# Shaping an antibody against an acylphosphatase

The binder, an antibody Fv, covers the N-terminal tail of an acylphosphatase from Roseobacteraceae, along with the start of a neighbouring helix, nearby strands and a loop near the C-terminus. All structures and effects here come from a structure prediction model, and real binding may differ.

Target sequence: MTRPIATEARIRGRVQGVAFRAWTQAQAEKQELRGWVTNNPDGSVSALFVGPKAIVDDMVAQLWGGPGAAVVEDVAAREVDIPAELPEVFMILR

Starting antibody: VH: EVQLVESGGGLVQPGGSLRLSCAASGFTISSYNMHWVRQAPGKGLEWVAYIYLNLGFKSYADSVKGRFTISADTSKNTAYLQMNSLRAEDTAVYYCARDVWTLDHEDVYWGQGTLVTVSS VL: DIQMTQSPSSLSASVGDRVTITCRASQSVKDDLAWYQQKPGKAPKLLIYSASNLQSGVPSRFSGSRSGTDFTLTISSLQPEDFATYYCQQEYYDTATFGQGTKVEIK

In silico complex, binder last:
Amino acid sequence: MTRPIATEARIRGRVQGVAFRAWTQAQAEKQELRGWVTNNPDGSVSALFVGPKAIVDDMVAQLWGGPGAAVVEDVAAREVDIPAELPEVFMILR
Amino acid sequence: EVQLVESGGGLVQPGGSLRLSCAASGFTISSYNMHWVRQAPGKGLEWVAYIYLNLGFKSYADSVKGRFTISADTSKNTAYLQMNSLRAEDTAVYYCARDVWTLDHEDVYWGQGTLVTVSS
Amino acid sequence: DIQMTQSPSSLSASVGDRVTITCRASQSVKDDLAWYQQKPGKAPKLLIYSASNLQSGVPSRFSGSRSGTDFTLTISSLQPEDFATYYCQQEYYDTATFGQGTKVEIK
């Protein structure tokens, strides 16, 4: 039967310093997804999205657009096990 | 041993209400995807609703939206289906089911079903 | 809700026949399709998940395949215990829709 899933994504390009994390959080909240987004030391962004399969897939597809100042060059995504603990709301991690 | 036991079915008039219970043992319902599936006599399976309590996800079939409410009580390890504004087409055996899912494997555990008859 | 259309609604076949049941989704469900078997008076039994993965304990004469939005359940050599009704179910969208079922009768 249907179930929620968890997908990790890594976003590469000009994606830091362009409000990418704030934009991601706003989209995920609008779609009622759980998870997090964070900046990586190498200039990429990582995110986890947890929710219904079709909604998670749509969120990952939206990452290619990003906020207006972003230039997204790659989105690599894979399904992972749902973590034992998740923030109650979609969070930006440091 | 995993077990699901449905109860609360019976005869009800159109426009009436019933609450079905799905008592679970051998696992904690809050961590699993719990479903209601119904089958009218001599007819096919119809998915009704699911709840994944720990993450707060719920969904309903269009045929029951606004009339049925799925819920769960972790202290009683029980899922519920509140059925309001019942219609003759809601007459069915109602099953609860637990969907166990890994990245590469699915298994489904079913209860025995409980009969709901909506008739004048 | 997404529609799942099964074909045929019923069929009769002899022991040893190859039986094919189809299921069409009204839009893409990826590979997220299950096949269930149900015998009278019993809860359904999962046969195949993710379009083609055989559930543990299910005989190897059962197989599933996908071509786009078309899915197929095949029984390579029908046995007397395969008398049942078969349902597809999409597992991609949040409304777990079943097909209407296919009744298989053994002559």
């Amino acid at each position: 039967m249907t179930r929620p899933i968890a997908t990790e994504a890594r976003i590469r390009g000009r994606v830091q310093g362009v409000a990418f994390r704030a934009w991601t959080q706003a989209q995920a909240e609008k779609q009622e997804l759980r998870g997090w987004v964070t900046n990586n030391p190498d200039g990429s962004v990582s995110a986890l999205f947890v929710g219904p399969k079709a909604i998670v897939d749509d969120m990952v597809a939206q990452l290619w657009g990003g906020p207006g100042a972003a230039v997204v060059e790659d989105v690599a995504a894979r399904e992972v096990d749902i973590p034992a603990e998740l923030p109650e709301v979609f969070m930006i991690l440091r | 041993e995993v077990q699901l036991v449905e109860s609360g079915g019976g005869l009800v008039q159109p426009g009436g209400s019933l609450r079905l219970s799905c008592a679970a043992s051998g696992f904690t319902i809050s961590s699993y995807n719990m479903h209601w599936v119904r089958q009218a006599p001599g007819k096919g399976l119809e998915w009704v609703a699911y709840i994944y309590l720990n993450l707060g996800f719920k969904s309903y079939a269009d045929s029951v939206k606004g009339r049925f409410t799925i819920s769960a009580d972790t202290s009683k390890n029980t899922a519920y289906l509140q059925m309001n504004s019942l219609r003759a087409e809601d007459t069915a055996v109602y099953y609860c089911a637990r969907d166990v899912w890994t990245l590469d494997h699915e298994d489904v555990y079913w209860g025995q079903g409980t009969l709901v008859t909506v008739s004048s | 809700d997404i529609q799942m259309t099964q074909s045929p609604s019923s069929l009769s076949a002899s022991v040893g026949d190859r039986v094919t049941i189809t299921c069409r989704a009204s839009q893409s469900v990826k590979d997220d399709l299950a096949w269930y078997q149900q015998k009278p008076g019993k809860a359904p039994k999962l046969l195949i998940y993710s379009a083609s993965n055989l559930q543990s304990g299910v005989p190897s004469r059962f197989s599933g395949s996908r071509s786009g939005t078309d899915f197929t359940l095949t029984i390579s050599s029908l046995q007397p215990e395969d008398f049942a009704t078969y349902y597809c179910q999409q597992e991609y969208y949040d409304t777990a829709t079943f097909g209407q079922g296919t009744k298989v009768e053994i002559k």

H: and L: mark the antibody's heavy and light chains, each numbered sequentially, and unprefixed residues belong to the target. Each design is built on and compared with the parent sequence, meaning the best one so far.

## H:N33V, H:D99N and H:E106Q

What follows from valine in CDR-H1 and amides replacing acids in CDR-H3? The modelled interaction gets stronger, and all three swaps carry forward. H:Val33 keeps the contact with Arg3. H:Asn99 still hydrogen-bonds to Met1's backbone and adds Thr2's, while H:Gln106 gives up the glutamate's bond to Met1. Amides may be easier to bury than acids, though no swap is tested alone.

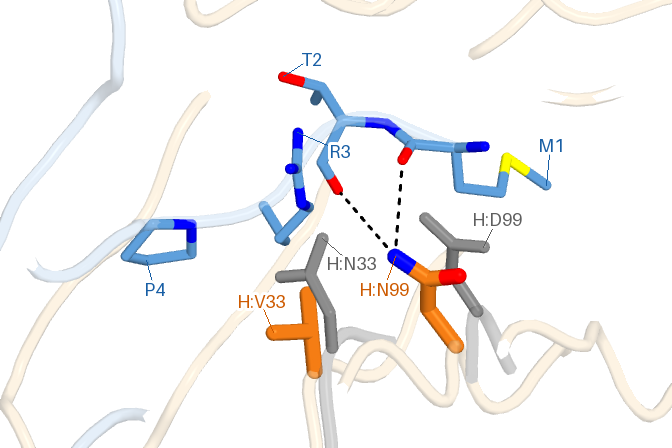
H:D99N and H:N33V beside Met1, Thr2, Arg3 and Pro4, with old side chains gray, new ones orange and target residues blue. Dashes in these pictures mark polar contacts in a single prediction; the text goes by what most predictions agree on, which may be fewer bonds.

## H:N99M, L:D32F and L:E91Y

How do greasier side chains fare in CDR-H3, CDR-L1 and CDR-L3? Predicted affinity is far lower, and the model cannot place the antibody reliably. The swaps remove the polar groups that bonded to Met1 and Thr2, plus L:Asp32's salt bridge to Lys53, which may explain the loss.

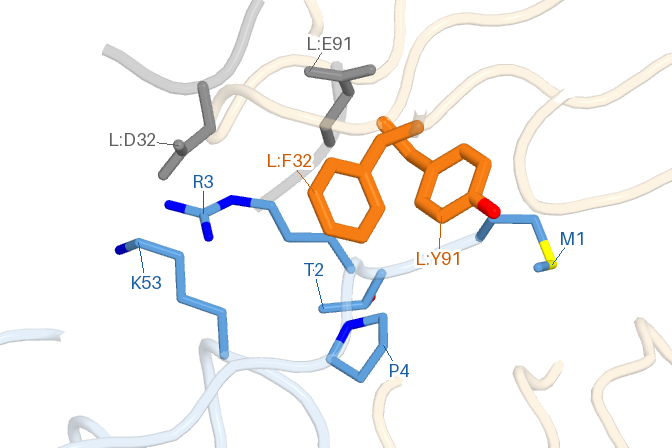
L:E91Y and L:D32F with Met1, Thr2, Arg3, Pro4 and Lys53.

## H:W101M and L:E91Y

What if that tyrosine comes with methionine in CDR-H3? Predicted affinity is higher, and both swaps join the parent sequence. Flexible H:Met101 touches Ile82 as well as the tryptophan's partner, Arg3. L:Tyr91 loses the glutamate's hydrogen bond to Met1 but lies against both Met1 and Thr2. Better nonpolar contact may be the reason, and tyrosine alone seems unlikely to explain the previous loss.

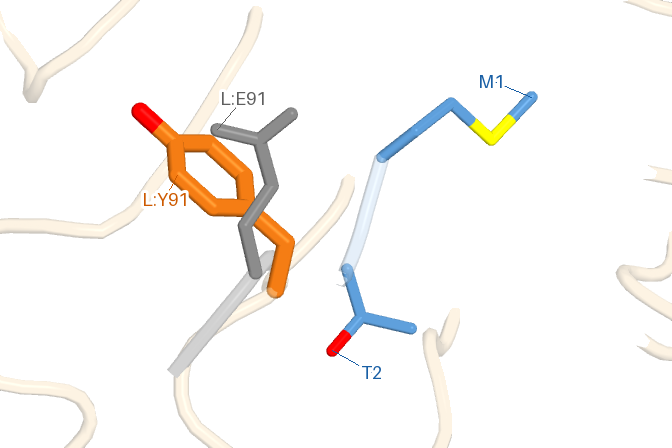
L:E91Y beside Met1 and Thr2.

## H:F57L and L:D32G

Can CDR-H2 and CDR-L1 take smaller residues? The modelled interaction gets much weaker, with no dependable pose. In the parent sequence, H:Phe57 covers Pro4, Val50 and Gly51, and L:Asp32 pairs with Lys53. Leucine may cover that patch poorly, and glycine has no side chain to offer.

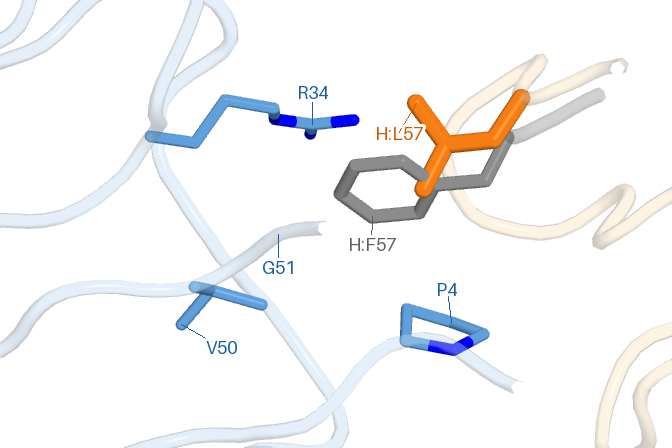
H:F57L, laid onto the earlier design's pose, with Pro4, Arg34, Val50 and Gly51.

## H:Y50R, H:V108P and L:Y93N

What do arginine in CDR-H2, proline in CDR-H3 and asparagine in CDR-L3 bring? Far lower predicted affinity, and no trustworthy placement. Previously H:Tyr50 met Thr2 and Pro4, H:Val108 met Met1, and L:Tyr93 met Thr2 and Ala54. Charge or altered loop shape could disturb this snug fit around the tail.

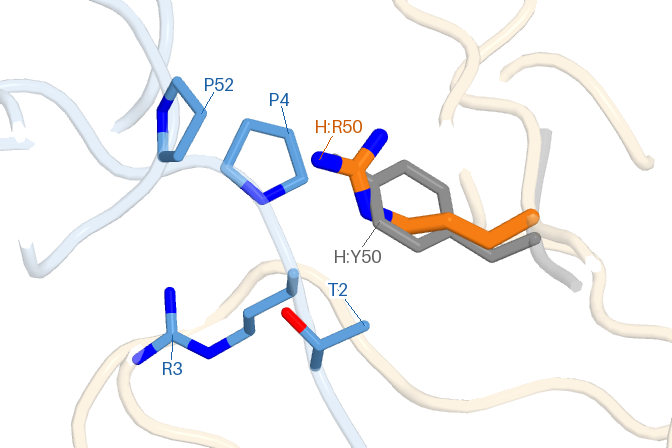
H:Y50R near Thr2, Arg3, Pro4 and Pro52.

## H:H35Y and H:L55Y

How does tyrosine suit CDR-H1 and CDR-H2? The modelled interaction weakens sharply. H:Tyr35 keeps the histidine's contacts with Met1 and Thr2, and H:Tyr55 adds hydrogen bonds to the backbone of Ile82 and Pro83. However, H:Asn99 and L:Gln89 each loosen their hold on Met1, so the extra bulk may unsettle its pocket.

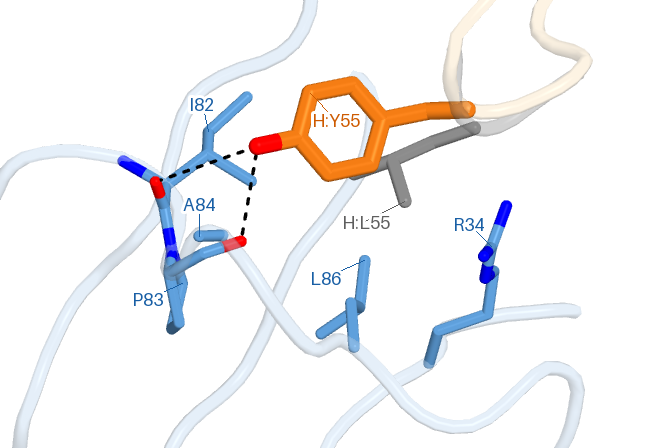
H:L55Y with Arg34, Ile82, Pro83, Ala84 and Leu86.

## H:F57L, H:L103S and L:Y92F

What does trimming side chains in CDR-H2, CDR-H3 and CDR-L3 do? Predicted affinity falls a long way. H:Leu57 keeps Pro4 but loses Val50 and Gly51. H:Ser103 hydrogen-bonds to Glu79 but abandons Val80 and Asp81, and L:Phe92 lacks the hydroxyl that bonded to Asp57. The new polar contacts apparently cannot repay the lost coverage.

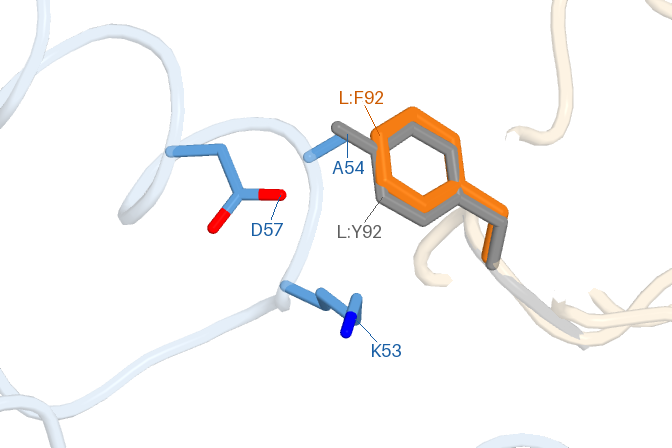
L:Y92F beside Lys53, Ala54 and Asp57.

## H:Y52I and H:H105Y

What happens when CDR-H2 loses a tyrosine and CDR-H3 gains one? Predicted affinity is about the same, so the parent sequence stays. H:Ile52 keeps Pro4 and loses Ile82, which H:Leu55 picks up. H:Tyr105 makes a backbone hydrogen bond to Arg3, which the histidine only grazed. Gains and losses may cancel.

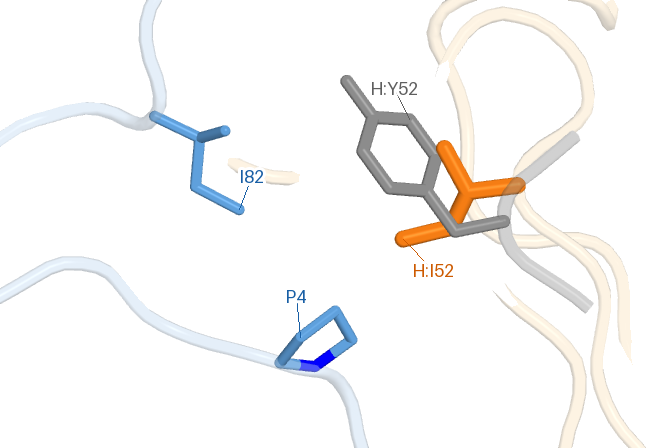
H:Y52I with Pro4 and Ile82.

## L:D32N and L:Y91N

How does asparagine do in CDR-L1 and CDR-L3? The modelled interaction is essentially unchanged, and neither swap is kept. L:Asn32 touches Lys53 without the salt bridge, while L:Asn91 still meets Met1 and Thr2. A new salt bridge from L:Lys30 to Asp57 may compensate.

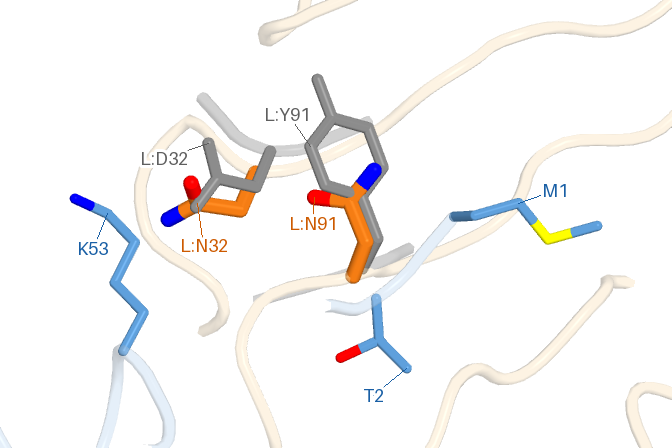
L:Y91N and L:D32N with Met1, Thr2 and Lys53.

## H:V100T and L:D94N

Do modest swaps in CDR-H3 and CDR-L3 matter? The modelled interaction gets stronger, and both enter the parent sequence. H:Thr100 hydrogen-bonds through its backbone to Arg3, which the valine only brushed, and H:Leu55 gains Ile82 and Glu85. L:Asn94 rests against Pro52 as the aspartate did; a neutral group may suit that nonpolar ring better. Either swap could be responsible.

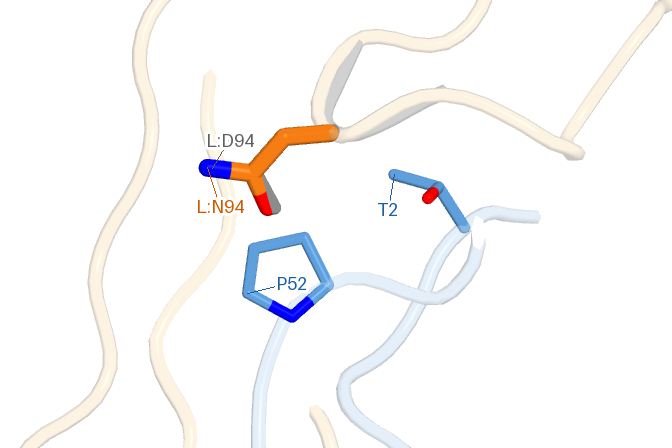
L:D94N near Thr2 and Pro52.

## H:L103F, L:Y92S and L:Y93K

What if CDR-H3 gains a ring while CDR-L3 loses two? Predicted affinity is much lower. H:Phe103 keeps the leucine's contacts from Glu79 to Asp81. L:Ser92, however, loses Ala54 and Asp57 and hardly reaches Lys53, and L:Lys93 also leaves Ala54. Uncovering the helix is the likelier cause.

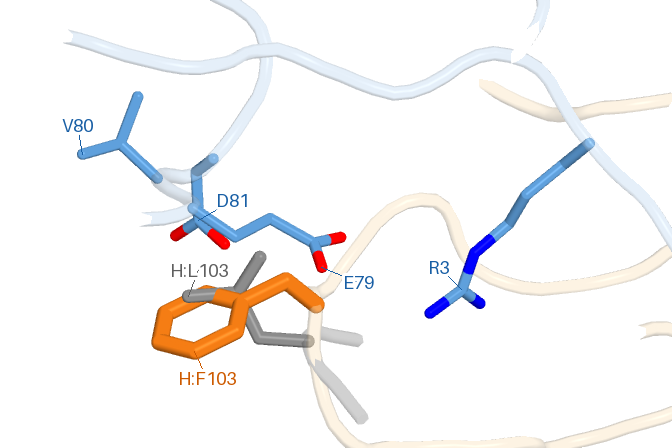
H:L103F with Arg3, Glu79, Val80 and Asp81.

## H:H35V and L:Y92D

How do valine in CDR-H1 and aspartate in CDR-L3 perform? The modelled interaction becomes far weaker. H:Val35 keeps Met1 but loses the histidine's contact and hydrogen bond with Thr2. L:Asp92 forms a salt bridge with Lys53, yet no longer covers the helix and sits near the like-charged Asp57. Either change could outweigh the new bridge.

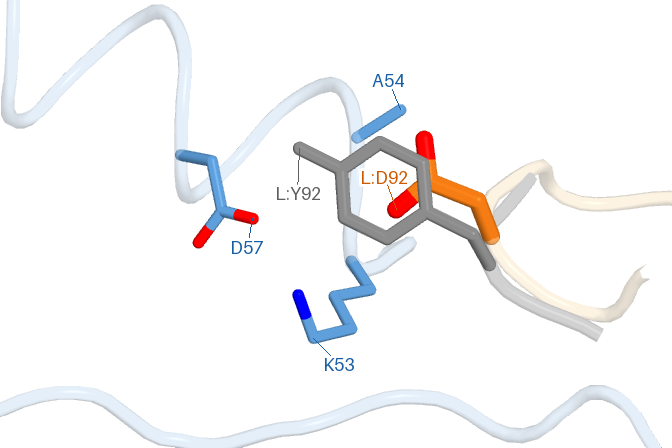
L:Y92D beside Lys53, Ala54 and Asp57.

## H:Y50D and L:Y91R

Can charged residues replace tyrosines in CDR-H2 and CDR-L3? Predicted affinity drops steeply, and the pose is uncertain. H:Tyr50 lay against Thr2 and Pro4, and L:Tyr91 against Met1 and Thr2. Burying these charges around the tail is probably costly.

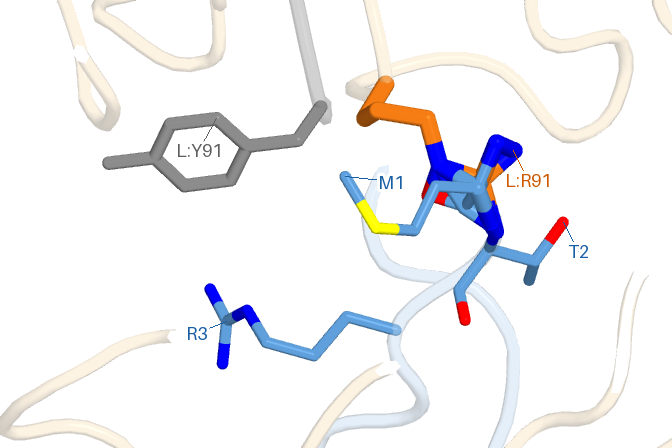
L:Y91R with Met1, Thr2 and Arg3.

## L:D32N, L:Y91E and L:Y92F

What comes of an amide in CDR-L1, with glutamate and phenylalanine in CDR-L3? Predicted affinity is lower. L:Asn32 loses the Lys53 salt bridge, L:Glu91 trades its Thr2 contacts for a hydrogen bond to Met1, and L:Phe92 covers the helix without bonding to Asp57. Since L:D32N was tolerated earlier, the CDR-L3 swaps are more suspect.

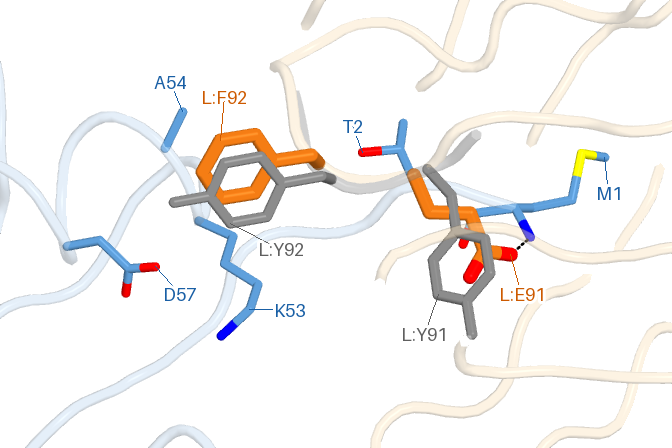
L:Y92F and L:Y91E with Met1, Thr2, Lys53, Ala54 and Asp57.

## H:Q106L and L:D32F

How do nonpolar residues serve in CDR-H3 and CDR-L1? The modelled interaction is much weaker. In the current parent sequence H:Gln106 hydrogen-bonds to Met1's backbone, which leucine's side chain cannot do. L:Phe32 leaves Lys53 for Arg3 and Pro4, suggesting that the antibody sits differently.

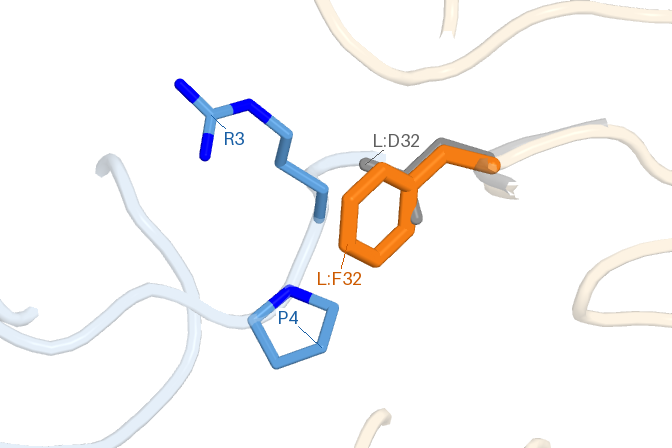
L:D32F with Arg3 and Pro4, the old binder laid onto the new pose.

## L:Y91Q and L:N94D

What if CDR-L3 takes a glutamine and regains its aspartate? Predicted affinity goes down. L:Gln91 keeps Met1 and Thr2, and L:Asp94 keeps Pro52, so their own contacts do not explain it. Elsewhere, H:Trp47 loses Thr2 and H:Leu55 loses Ile82 and Glu85.

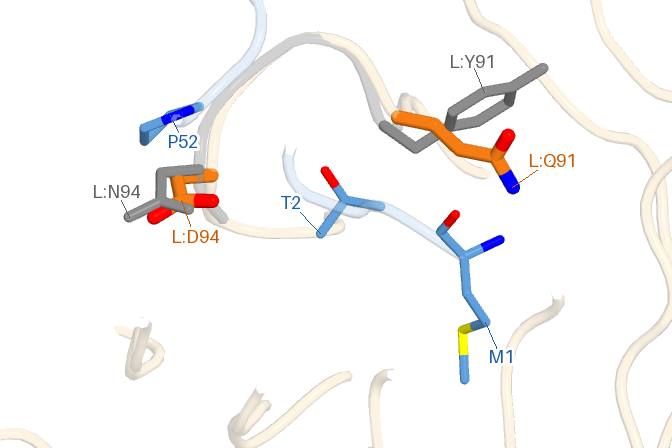
L:Y91Q and L:N94D with Met1, Thr2 and Pro52.

## L:Y91E and L:N94D

And if both original CDR-L3 acids return? The modelled interaction gets weaker. L:Glu91 adds hydrogen bonds to Met1 and Lys53, and L:Asp94 stays on Pro52, but H:Trp47 and H:Leu55 suffer the same losses. The shared L:N94D hints that neutrality helps there, although both designs also remove L:Tyr91.

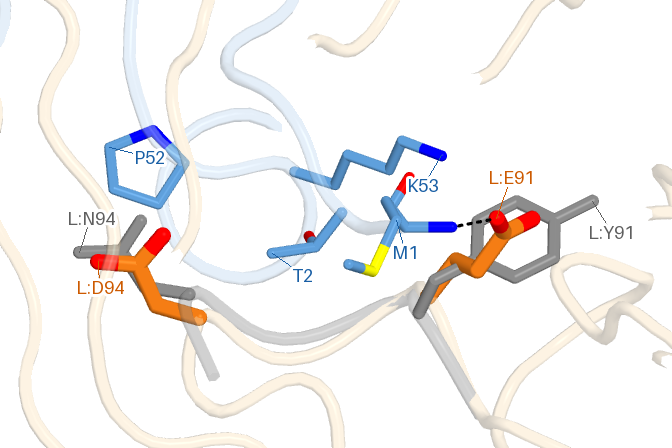
L:Y91E and L:N94D with Met1, Thr2, Pro52 and Lys53.

## What this target wants

The best design carries H:N33V, H:D99N, H:V100T, H:W101M, H:E106Q, L:E91Y and L:D94N. Its predicted affinity is far higher than the starting antibody's, and its interface is modelled with confidence.

Final antibody: VH: EVQLVESGGGLVQPGGSLRLSCAASGFTISSYVMHWVRQAPGKGLEWVAYIYLNLGFKSYADSVKGRFTISADTSKNTAYLQMNSLRAEDTAVYYCARNTMTLDHQDVYWGQGTLVTVSS VL: DIQMTQSPSSLSASVGDRVTITCRASQSVKDDLAWYQQKPGKAPKLLIYSASNLQSGVPSRFSGSRSGTDFTLTISSLQPEDFATYYCQQYYYNTATFGQGTKVEIK

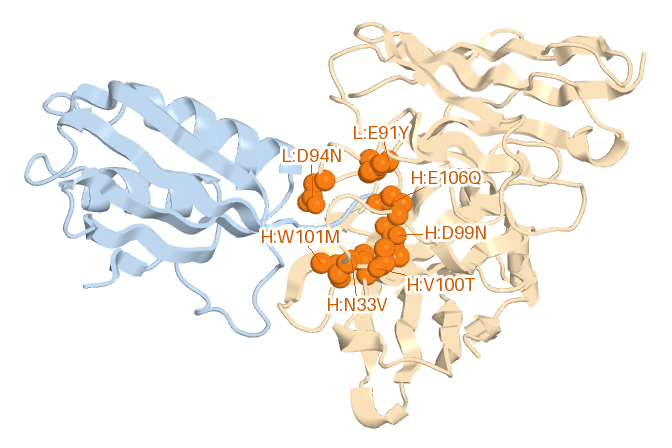
The whole final complex, with the target pale blue, the binder pale orange and side chains that differ from the start as orange spheres.

The predictions favor a close-fitting, largely neutral pocket for the target's tail. H:Val37, H:Val108, H:Trp110 and L:Tyr91 surround Met1, while H:His35, H:Asn99, H:Gln106 and L:Gln89 supply polar groups for the backbone of Met1 and Thr2. The CDR-H3 backbone holds Arg3.

Around that pocket, they favor aromatic rings: H:Tyr50 on Thr2 and Pro4, H:Phe57 on Pro4, Val50 and Gly51, and L:Tyr92 on the helix, with its hydroxyl reaching Asp57. Nonpolar H:Leu55, H:Met101 and H:Leu103 suit the stretch from Glu79 to Leu86. Lys53 accepts aspartate or asparagine at L:32, and neutral L:Asn94 appears preferable beside Pro52.

The predictions argue against adding charge around the tail, replacing its polar partners with greasy residues, or shrinking those aromatic rings. Because swaps always came in groups, each single-position preference remains an inference.